The target was a MoaD/ThiS family protein from Hellea.

Target sequence: MITILFFGNLGDIFPTMEISLPPSVITIEDLTLWLSENMFISEKTLLKKGNRISINKNIITGNVSLKDGDEIAFMSPLSGG

Starting antibody Fv, with VH and VL each numbered sequentially: VH: EVHLVESGGGLVQPGRSLRLSCAASGFSLDYIYMHWVRQAPGKGLEWVSDIFDNPSPIGYADSVKGRFTVSRDNAKNSLYLQMNSLRGEDTAIYYCAKPRGISRRPGPGNKDVWGQGTTVTVSS VL: DIQMTQSPILLSASVGDRVTITCRASQSIDEQLNWYQQRTNGSPRLLIYAADSLYSGVPSRFSGSGSGTDFTLTINSLQPDDEADYYCQQLYKMSPFTFGAGTRLEIK

The predicted pose of the binder on its target:
């Protein structure tokens, strides 16, 4: 079970989620693809220039592995747009 | 071959309850975002509820919030809609659906699947 | 909630005509819009996903366009079997994934 949070403009369109992931979803890149395939959350929207990703409140870069209990946040810049 | 089959519709009096079921075959409901959509006689499609996993995310239309409860049982590969305090305006065909995802890539989750619907009539 | 305004409500056309149905969102939904067909006594079926992509098994005379707030379904060379109700649905903002009110297409 992981928790997914959305901040900034993303928080206006997506709710906080608690989900169980298929075993094939191992990394953050696997997760973003899976969200677009199954939750109607496009990779384009999540990964817009200026957006950031954190795992357990640590900003990440690159394709980081996920584990059970992780808190993933997708963050757009502070002002709408 | 993939199918969704709704059941549990019928004629009921206002204020009573019904429980709709939706059985999936040919694919697993595991990790799939499922929807209930209804259509009143001679009217358009109205989104009613959706559910990914219990308890989150789950959504309800304002017109049914507090009266309807969506749930799923992955072991039975089934989706449910508990409808309490039914009103005349709830009279409709109820569909369960798995709309196609928004990825442009081919994949098993990219099928659009609708049941044939089950009819609920709420009348004195 | 995102409102989806569909027009016209009723459209009458002849076999062979080119027709256009429009859908306007109350805010940008990027390209996250589906078009459905529902024939009399039938379930909805997907025609166009992601605003402009043809779903598998749908005739190529159907096409979609648009992004942001303004979207169009076009049917080139109408066939008798195209008589149906047509709905747009936004898939951008969750709960509710809002439908347009529908367009009834009558042939002749």
């Amino acid at each position: 079970m992981i928790t997914i949070l959305f901040f900034g403009n993303l928080g206006d369109i997506f709710p906080t989620m608690e989900i169980s992931l298929p075993p094939s979803v191992i990394t953050i890149e696997d997760l973003t693809l899976w969200l677009s395939e199954n939750m109607f959350i496009s990779e384009k929207t999540l990964l817009k220039k200026g957006n950031r990703i954190s795992i357990n409140k640590n900003i990440i870069t690159g394709n980081v592995s996920l584990k059970d209990g992780d808190e993933i946040a997708f963050m757009s810049p502070l002002s709408g747009g | 071959e993939v199918h969704l089959v709704e059941s549990g519709g019928g004629l009921v009096q206002p204020g009573r309850s019904l429980r709709l079921s939706c059985a999936a075959s040919g694919f697993s409901l595991d990790y799939i975002y499922m929807h209930w959509v209804r259509q009143a006689p001679g009217k358009g499609l109205e989104w009613v509820s959706d559910i990914f996993d219990n308890p989150s995310p789950i959504g309800y239309a304002d017109s049914v919030k507090g009266r309807f409860t969506v749930s799923r049982d992955n072991a039975k590969n089934s989706l449910y809609l508990q409808m309490n305090s039914l009103r005349g305006e709830d009279t409709a065909i109820y569909y369960c659906a798995k709309p196609r995802g928004i990825s442009r890539r081919p994949g098993p989750g990219n099928k659009d699947v609708w049941g044939q619907g089950t009819t609920v009539t709420v009348s004195s | 909630d995102i409102q989806m305004t569909q027009s016209p409500i009723l459209l009458s056309a002849s076999v062979g005509d080119r027709v256009t149905i429009t859908c306007r969102a109350s805010q940008s939904i990027d390209e996250q819009l589906n078009w459905y067909q529902q024939r009399t006594n039938g379930s909805p079926r997907l025609l166009i996903y992601a605003a402009d992509s043809l779903y598998s098994g749908v005739p190529s005379r159907f096409s979609g366009s648009g992004s942001g707030t303004d979207f169009t379904l076009t049917i080139n060379s109408l066939q008798p079997d195209d008589e149906a109700d047509y709905y747009c649905q936004q898939l951008y903002k969750m709960s509710p994934f809002t439908f347009g009110a529908g367009t009834r297409l009558e042939i002749k």

All structures and outcomes described here were predicted computationally and, though plausible, have not been verified by measurement.

## Variant 1: CDR-L3

The first variant combined VL Leu91→Ile + VL Tyr92→Arg + VL Met94→Pro. On the target, the original leucine touched Phe40 and the tyrosine Ile13, while the methionine lay against Phe14, Pro15, Met17, Met39 and Ile41 and shared a backbone hydrogen bond with Ile13. The variant was predicted to bind more weakly than the starting design and was discarded. No reliable binding geometry emerged, although proline's inability to donate a backbone hydrogen bond may have contributed.

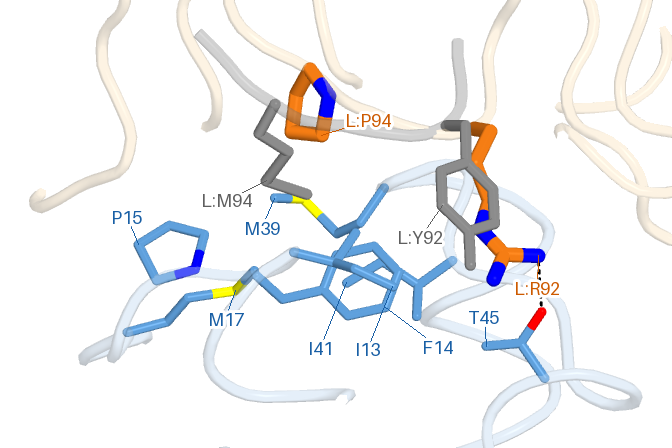
VL Met94→Pro + VL Tyr92→Arg near target Ile13, Phe14, Pro15 and Met39, with old side chains gray, new ones orange and target residues blue. Dashes in these pictures mark polar contacts in a single prediction; the discussion ignores those that don't recur across predictions.

## Variant 2: the VH loops

In VH Tyr33→Leu + VH Phe52→Tyr + VH Ile102→Leu, the original residues contacted, respectively, target Met39 and Phe40; Ile19, Trp34 and Met39; and Ser36, Phe40 and Ser42. The predicted effect on binding was favorable, making this the best design so far. VH Tyr52 kept the hydrophobic contacts and added a hydrogen bond to the backbone of target Ser20, while both leucines preserved most earlier contacts. The new bond may have helped, but its contribution was not isolated.

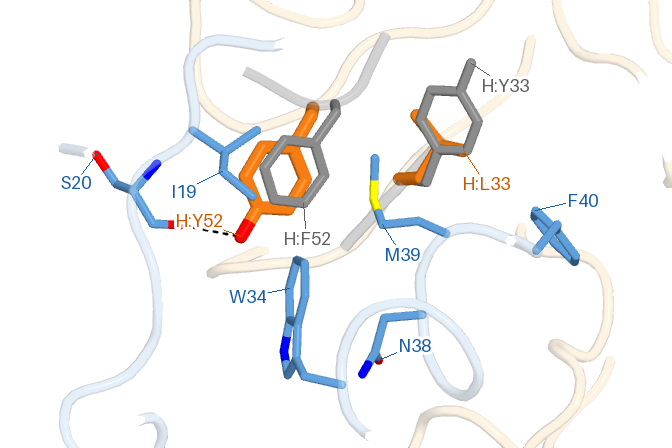
VH Phe52→Tyr + VH Tyr33→Leu beside target Ile19, Ser20, Trp34, Met39 and Phe40.

## Variant 3: CDR-H2 and CDR-L3

VH Pro57→Ile + VL Leu91→Gln + VL Tyr92→Asn replaced residues resting on target Met39, Phe40 and Ile13, respectively. Relative to the best design so far, computed affinity stayed near baseline, and the mutations were not kept. The isoleucine additionally reached target Met17 and Ile19, but packing on Ile13 diminished and VL Gln32 lost its hydrogen bond to the Phe40 backbone. Gains and losses may have cancelled.

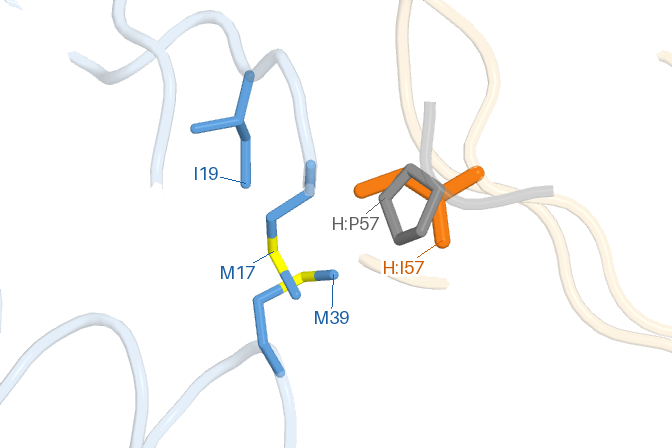
VH Pro57→Ile with target Met17, Ile19 and Met39.

## Variant 4: CDR-H3 and CDR-L3

Next came VH Arg100→Phe + VH Ser103→Thr + VL Tyr92→Asn. The arginine had grazed target Phe40, the serine had packed against Glu37, and the tyrosine against Ile13. Modelled binding was weaker, so variant 2 was retained. The threonine added a hydrogen bond to target Ser36, but the phenylalanine and asparagine made only glancing contacts. Poorer packing on Ile13 and an aromatic ring with little to bind may have outweighed the gains.

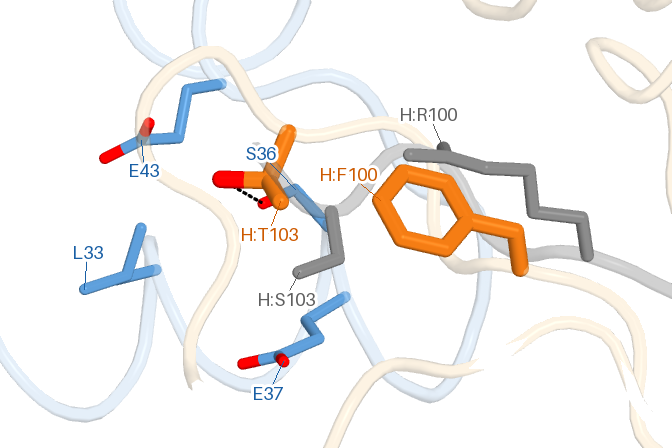
VH Ser103→Thr + VH Arg100→Phe near target Leu33, Ser36, Glu37 and Glu43.

## Variant 5: CDR-H2 and CDR-H3

VH Tyr52→Phe + VH Pro99→Trp + VH Pro108→Arg altered the tyrosine bonded to target Ser20, a proline that brushed Phe40 and another with no persistent contact. The predicted effect was essentially neutral, and nothing was carried forward. The Ser20 bond disappeared, the tryptophan packed against Phe40, and the arginine skimmed target Leu33 and Glu37. Better packing possibly compensated for the missing hydroxyl.

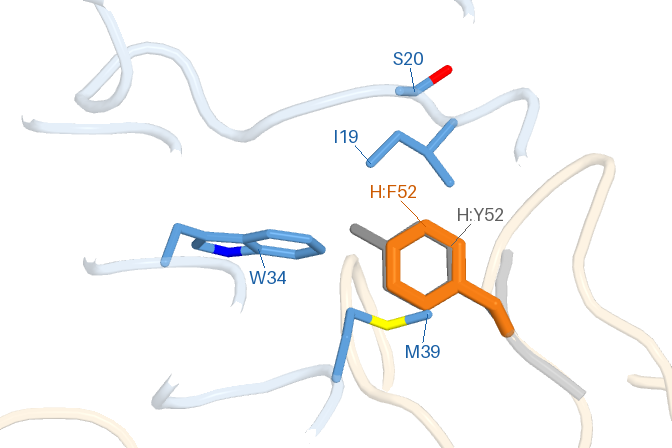
VH Tyr52→Phe with target Ile19, Ser20, Trp34 and Met39.

## Variant 6: CDR-H3 and CDR-L3

Before VH Pro99→Phe + VH Ser103→Pro + VL Lys93→Arg, the proline scarcely reached target Phe40, the serine contacted Glu37 and the lysine Ile13. The mutations raised predicted affinity over variant 2, giving a new best design so far.

VH Phe99 now packed against target Phe40, and VH Pro103 against target Leu33 and Glu37. VL Arg93 contacted target Ile13 and Phe14 and hydrogen-bonded to Thr45 and, backbone to backbone, to Phe40. The salt bridge to target Lys44 passed from VL Glu31 to VL Asp30, while VH Leu102 lost its hold on target Ser36 and Phe40. Aromatic packing, a stiffer loop and the new hydrogen bonds could each have contributed.

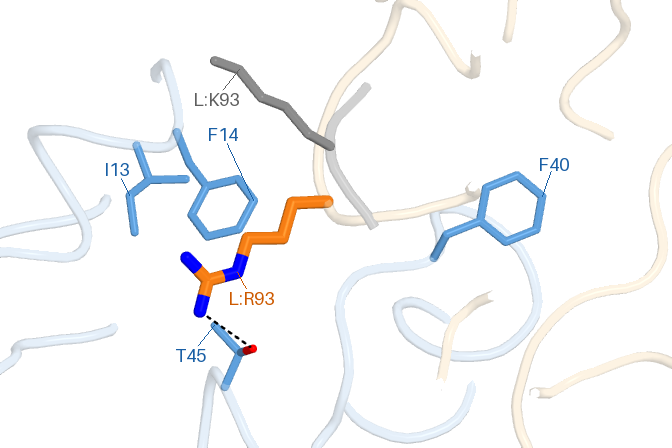
VL Lys93→Arg near target Ile13, Phe14, Phe40 and Thr45, with the old binder superposed on the new pose.

## Variant 7: VH 103 and VL 97

VH Pro103→Ser + VL Phe97→Ile changed the proline lying against target Leu33 and Glu37 and a ring contacting Phe40. The variant was expected to bind less tightly than variant 6 and was dropped. The serine hydrogen-bonded to Glu37 but no longer reached Leu33, the isoleucine still touched Phe40, and the salt bridge to target Lys44 was lost. Greater loop flexibility or the loss of an aromatic partner for Phe40 might also have mattered.

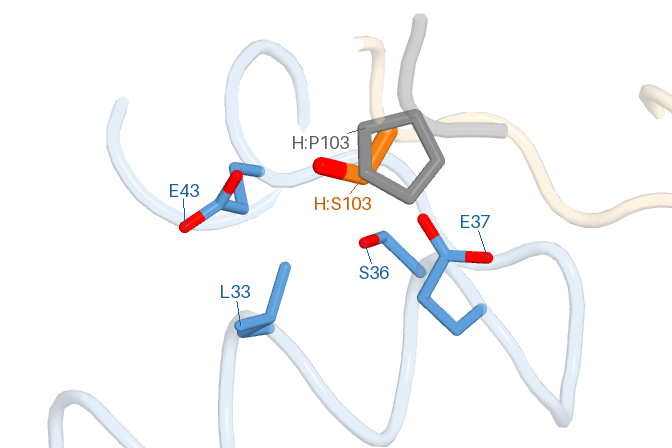
VH Pro103→Ser beside target Leu33, Ser36, Glu37 and Glu43.

## Variant 8: the VH loops

VH Tyr31→Arg + VH Tyr52→Asp + VH Leu102→Gln replaced residues covering, respectively, target Ser20, Leu21 and Pro22; Ile19, Trp34 and Met39; and Ser42. The computed effect on binding was strongly detrimental, and variant 6 remained in place. The complex could not be modelled with confidence, but a charged aspartate would probably suit the hydrophobic patch around target Trp34 poorly.

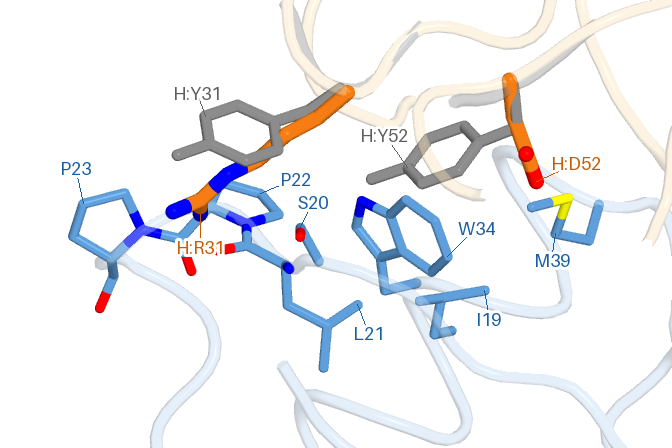
VH Tyr31→Arg + VH Tyr52→Asp overlaid on the earlier pose, near target Ile19, Ser20, Pro22 and Trp34.

## Variant 9: CDR-H2 and CDR-H3

VH Tyr52→Trp + VH Ser56→Thr + VH Leu102→Val changed the tyrosine on the target's Trp34 patch, a serine grazing Glu18 and the leucine on Ser42. Predicted affinity fell far below that of variant 6, and the mutations were rejected. The tryptophan and valine kept their packing partners, but the threonine made no lasting contact. Hydrogen bonds to target Ser20 and from VL Arg93 to target Phe40 and Thr45 vanished, suggesting that the larger ring may have displaced the binder.

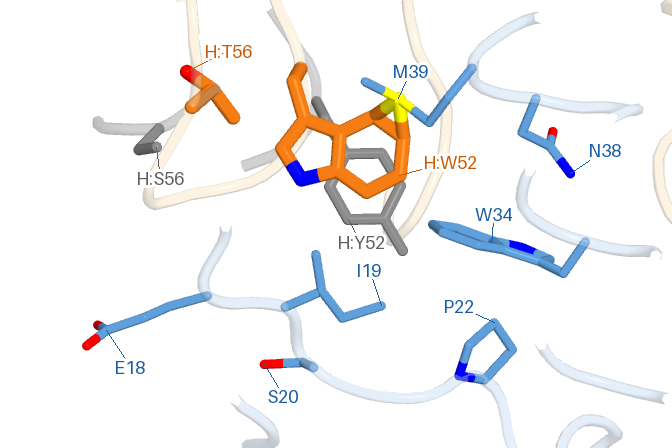
VH Tyr52→Trp + VH Ser56→Thr with target Glu18, Ile19, Ser20, Trp34 and Met39.

## Variant 10: VH 52 and VH 101

In VH Tyr52→Pro + VH Gly101→Asn, the tyrosine had engaged target Ile19, Ser20, Trp34 and Met39, whereas the glycine had only brushed Phe40. Modelled binding was far weaker than for variant 6, which was kept. No dependable pose was available to explain this, though proline lacks both the aromatic ring and the hydroxyl, and either mutation could have distorted its loop.

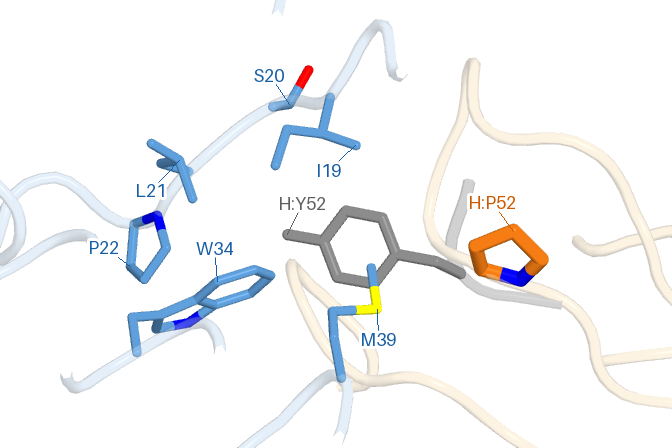
VH Tyr52→Pro overlaid on the earlier pose, near target Ile19, Ser20, Trp34 and Met39.

## Variant 11: VH 52 and VL 97

VH Tyr52→Ser + VL Phe97→Trp exchanged the rings facing the target's Trp34 patch and Phe40, respectively. The predicted effect was severely unfavorable, and neither mutation was adopted. The tryptophan maintained contact with Phe40, but the serine retained only a faint contact with target Met39, and the Lys44 salt bridge broke. Serine was probably too small to cover the patch.

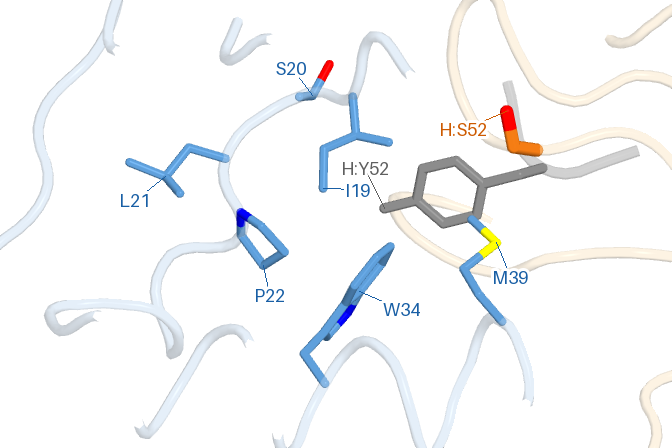
VH Tyr52→Ser with target Ile19, Ser20, Trp34 and Met39.

## Variant 12: VH 57 and VL 92

VH Pro57→Leu + VL Tyr92→Phe replaced a proline on target Met39 and a tyrosine that by now only grazed Phe40. With variant 6 as the baseline, computed affinity rose, and this became the best design so far. The leucine spanned target Met17, Ile19 and Met39, the phenylalanine remained peripheral, and VL Arg93 gained packing on target Thr45. Broader hydrophobic coverage was a plausible cause; isoleucine had reached the same residues in variant 3, where the accompanying mutations may have masked a benefit.

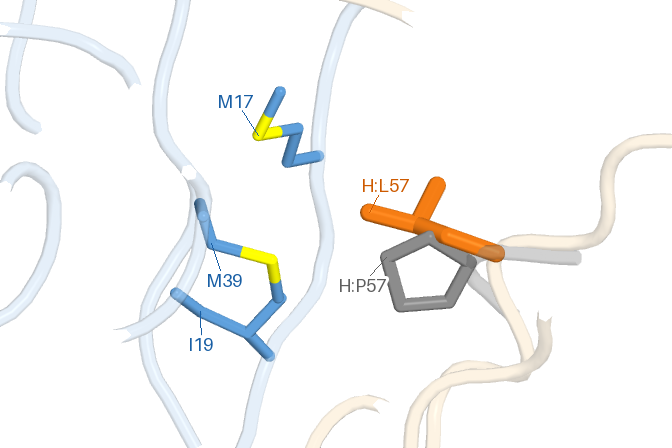
VH Pro57→Leu with target Met17, Ile19 and Met39.

## Variant 13: CDR-H1 and CDR-H2

Before VH Leu33→Phe + VH His35→Trp + VH Tyr52→Glu, the leucine packed against target Phe40, the histidine lightly touched it, and the tyrosine covered the Trp34 patch. The variant was predicted to bind much more weakly than variant 12 and was discarded. Its placement was uncertain, so crowding around Phe40 and a charge on the hydrophobic patch remained conjectures.

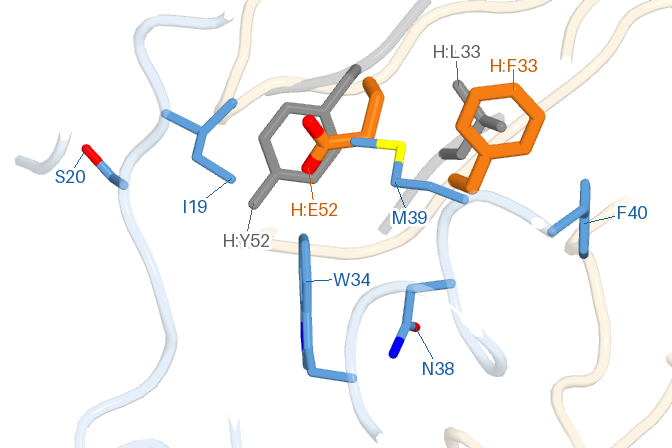
VH Tyr52→Glu + VH Leu33→Phe overlaid on the earlier pose, near target Ile19, Trp34, Met39 and Phe40.

## Variant 14: VH 31 and VH 103

VH Tyr31→Phe + VH Pro103→Ser altered residues lying on target Ser20, Leu21 and Pro22 and on Glu37, respectively. The modelled effect on binding was detrimental, leaving variant 12 in place. The phenylalanine preserved the packing and the serine hydrogen-bonded to Glu37, but VH Asn110 lost hydrogen bonds to target Glu37 and Asn38. This suggested a less well organized CDR-H3, without excluding a role for the lost tyrosine hydroxyl.

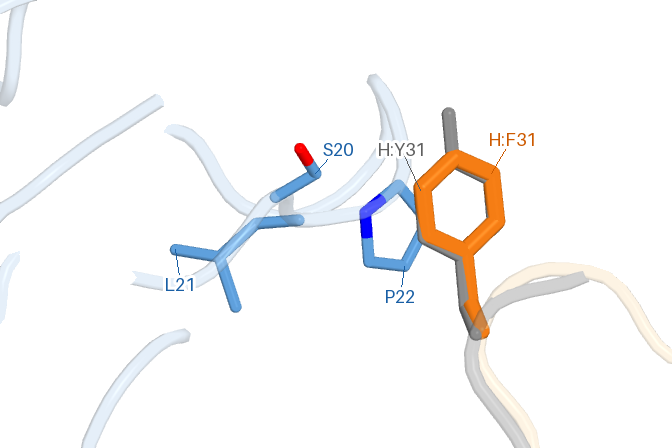
VH Tyr31→Phe beside target Ser20, Leu21 and Pro22.

## Variant 15: CDR-H3

VH Arg100→Lys + VH Pro103→Ser changed residues that engaged target Glu37 through a salt bridge and packing, respectively. The pair lowered predicted affinity relative to variant 12 and was not retained. Although the serine hydrogen-bonded to Glu37, the lysine did not sustain the salt bridge, and VH Asn110 again lost hydrogen bonds. Every return to serine at VH 103 had fared worse, consistent with proline bracing the loop, though it was never tested alone.

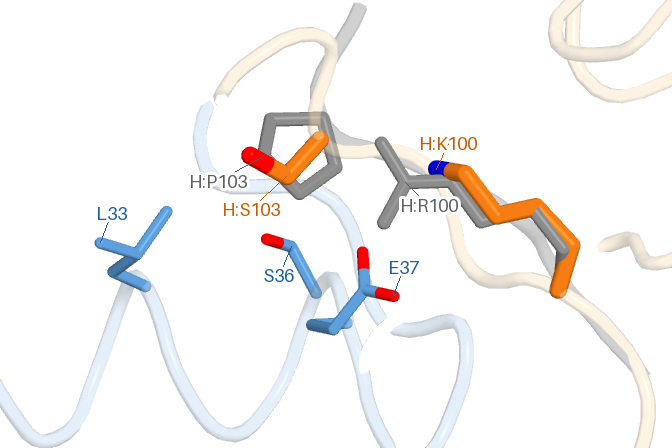
VH Pro103→Ser + VH Arg100→Lys near target Leu33, Ser36 and Glu37.

## The final design and the target's preferences

The best design overall was variant 12, predicted to bind far better than the starting Fv. It carried VH Tyr33→Leu + VH Phe52→Tyr + VH Pro57→Leu + VH Pro99→Phe + VH Ile102→Leu + VH Ser103→Pro + VL Tyr92→Phe + VL Lys93→Arg.

Final sequence: VH: EVHLVESGGGLVQPGRSLRLSCAASGFSLDYILMHWVRQAPGKGLEWVSDIYDNPSLIGYADSVKGRFTVSRDNAKNSLYLQMNSLRGEDTAIYYCAKFRGLPRRPGPGNKDVWGQGTTVTVSS VL: DIQMTQSPILLSASVGDRVTITCRASQSIDEQLNWYQQRTNGSPRLLIYAADSLYSGVPSRFSGSGSGTDFTLTINSLQPDDEADYYCQQLFRMSPFTFGAGTRLEIK

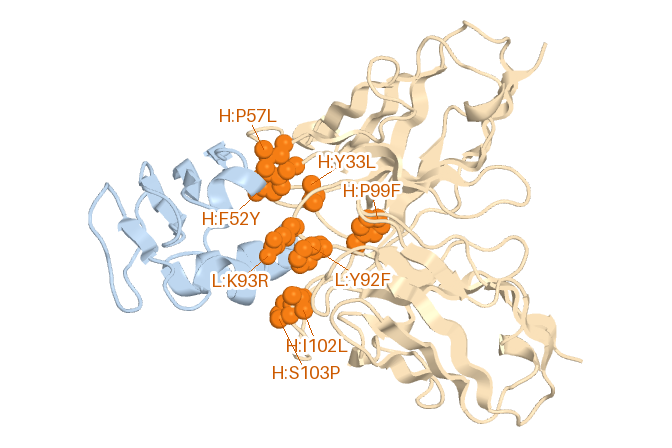
The final complex, with the target pale blue, the binder pale orange and side chains that differ from the start as orange spheres.

The predictions favored hydrophobic coverage of neighboring target surfaces. The patch formed by Met17, Ile19, Trp34 and Met39 was best served by leucine at VH 57 and tyrosine at VH 52, which also bonded to the target's Ser20 backbone, with VH Tyr31 packing alongside. Target Phe40 was best surrounded by VH Leu33, VH Phe99, VL Leu91 and VL Phe97. Around this core, the favored design set VH Arg100, Pro103 and Asn110 against target Glu37, VL Asp30 against target Lys44, and VL Arg93 and Met94 across target Ile13, Phe14, Pro15 and Thr45.

The predictions most strongly disfavored variants with an acidic residue, serine, proline or tryptophan at VH 52, where only tyrosine and phenylalanine appeared tolerated. They also argued against replacing VH Pro103 with serine and, more tentatively, against proline at VL 94. Because mutations were always made in combination, each of these preferences remained an inference.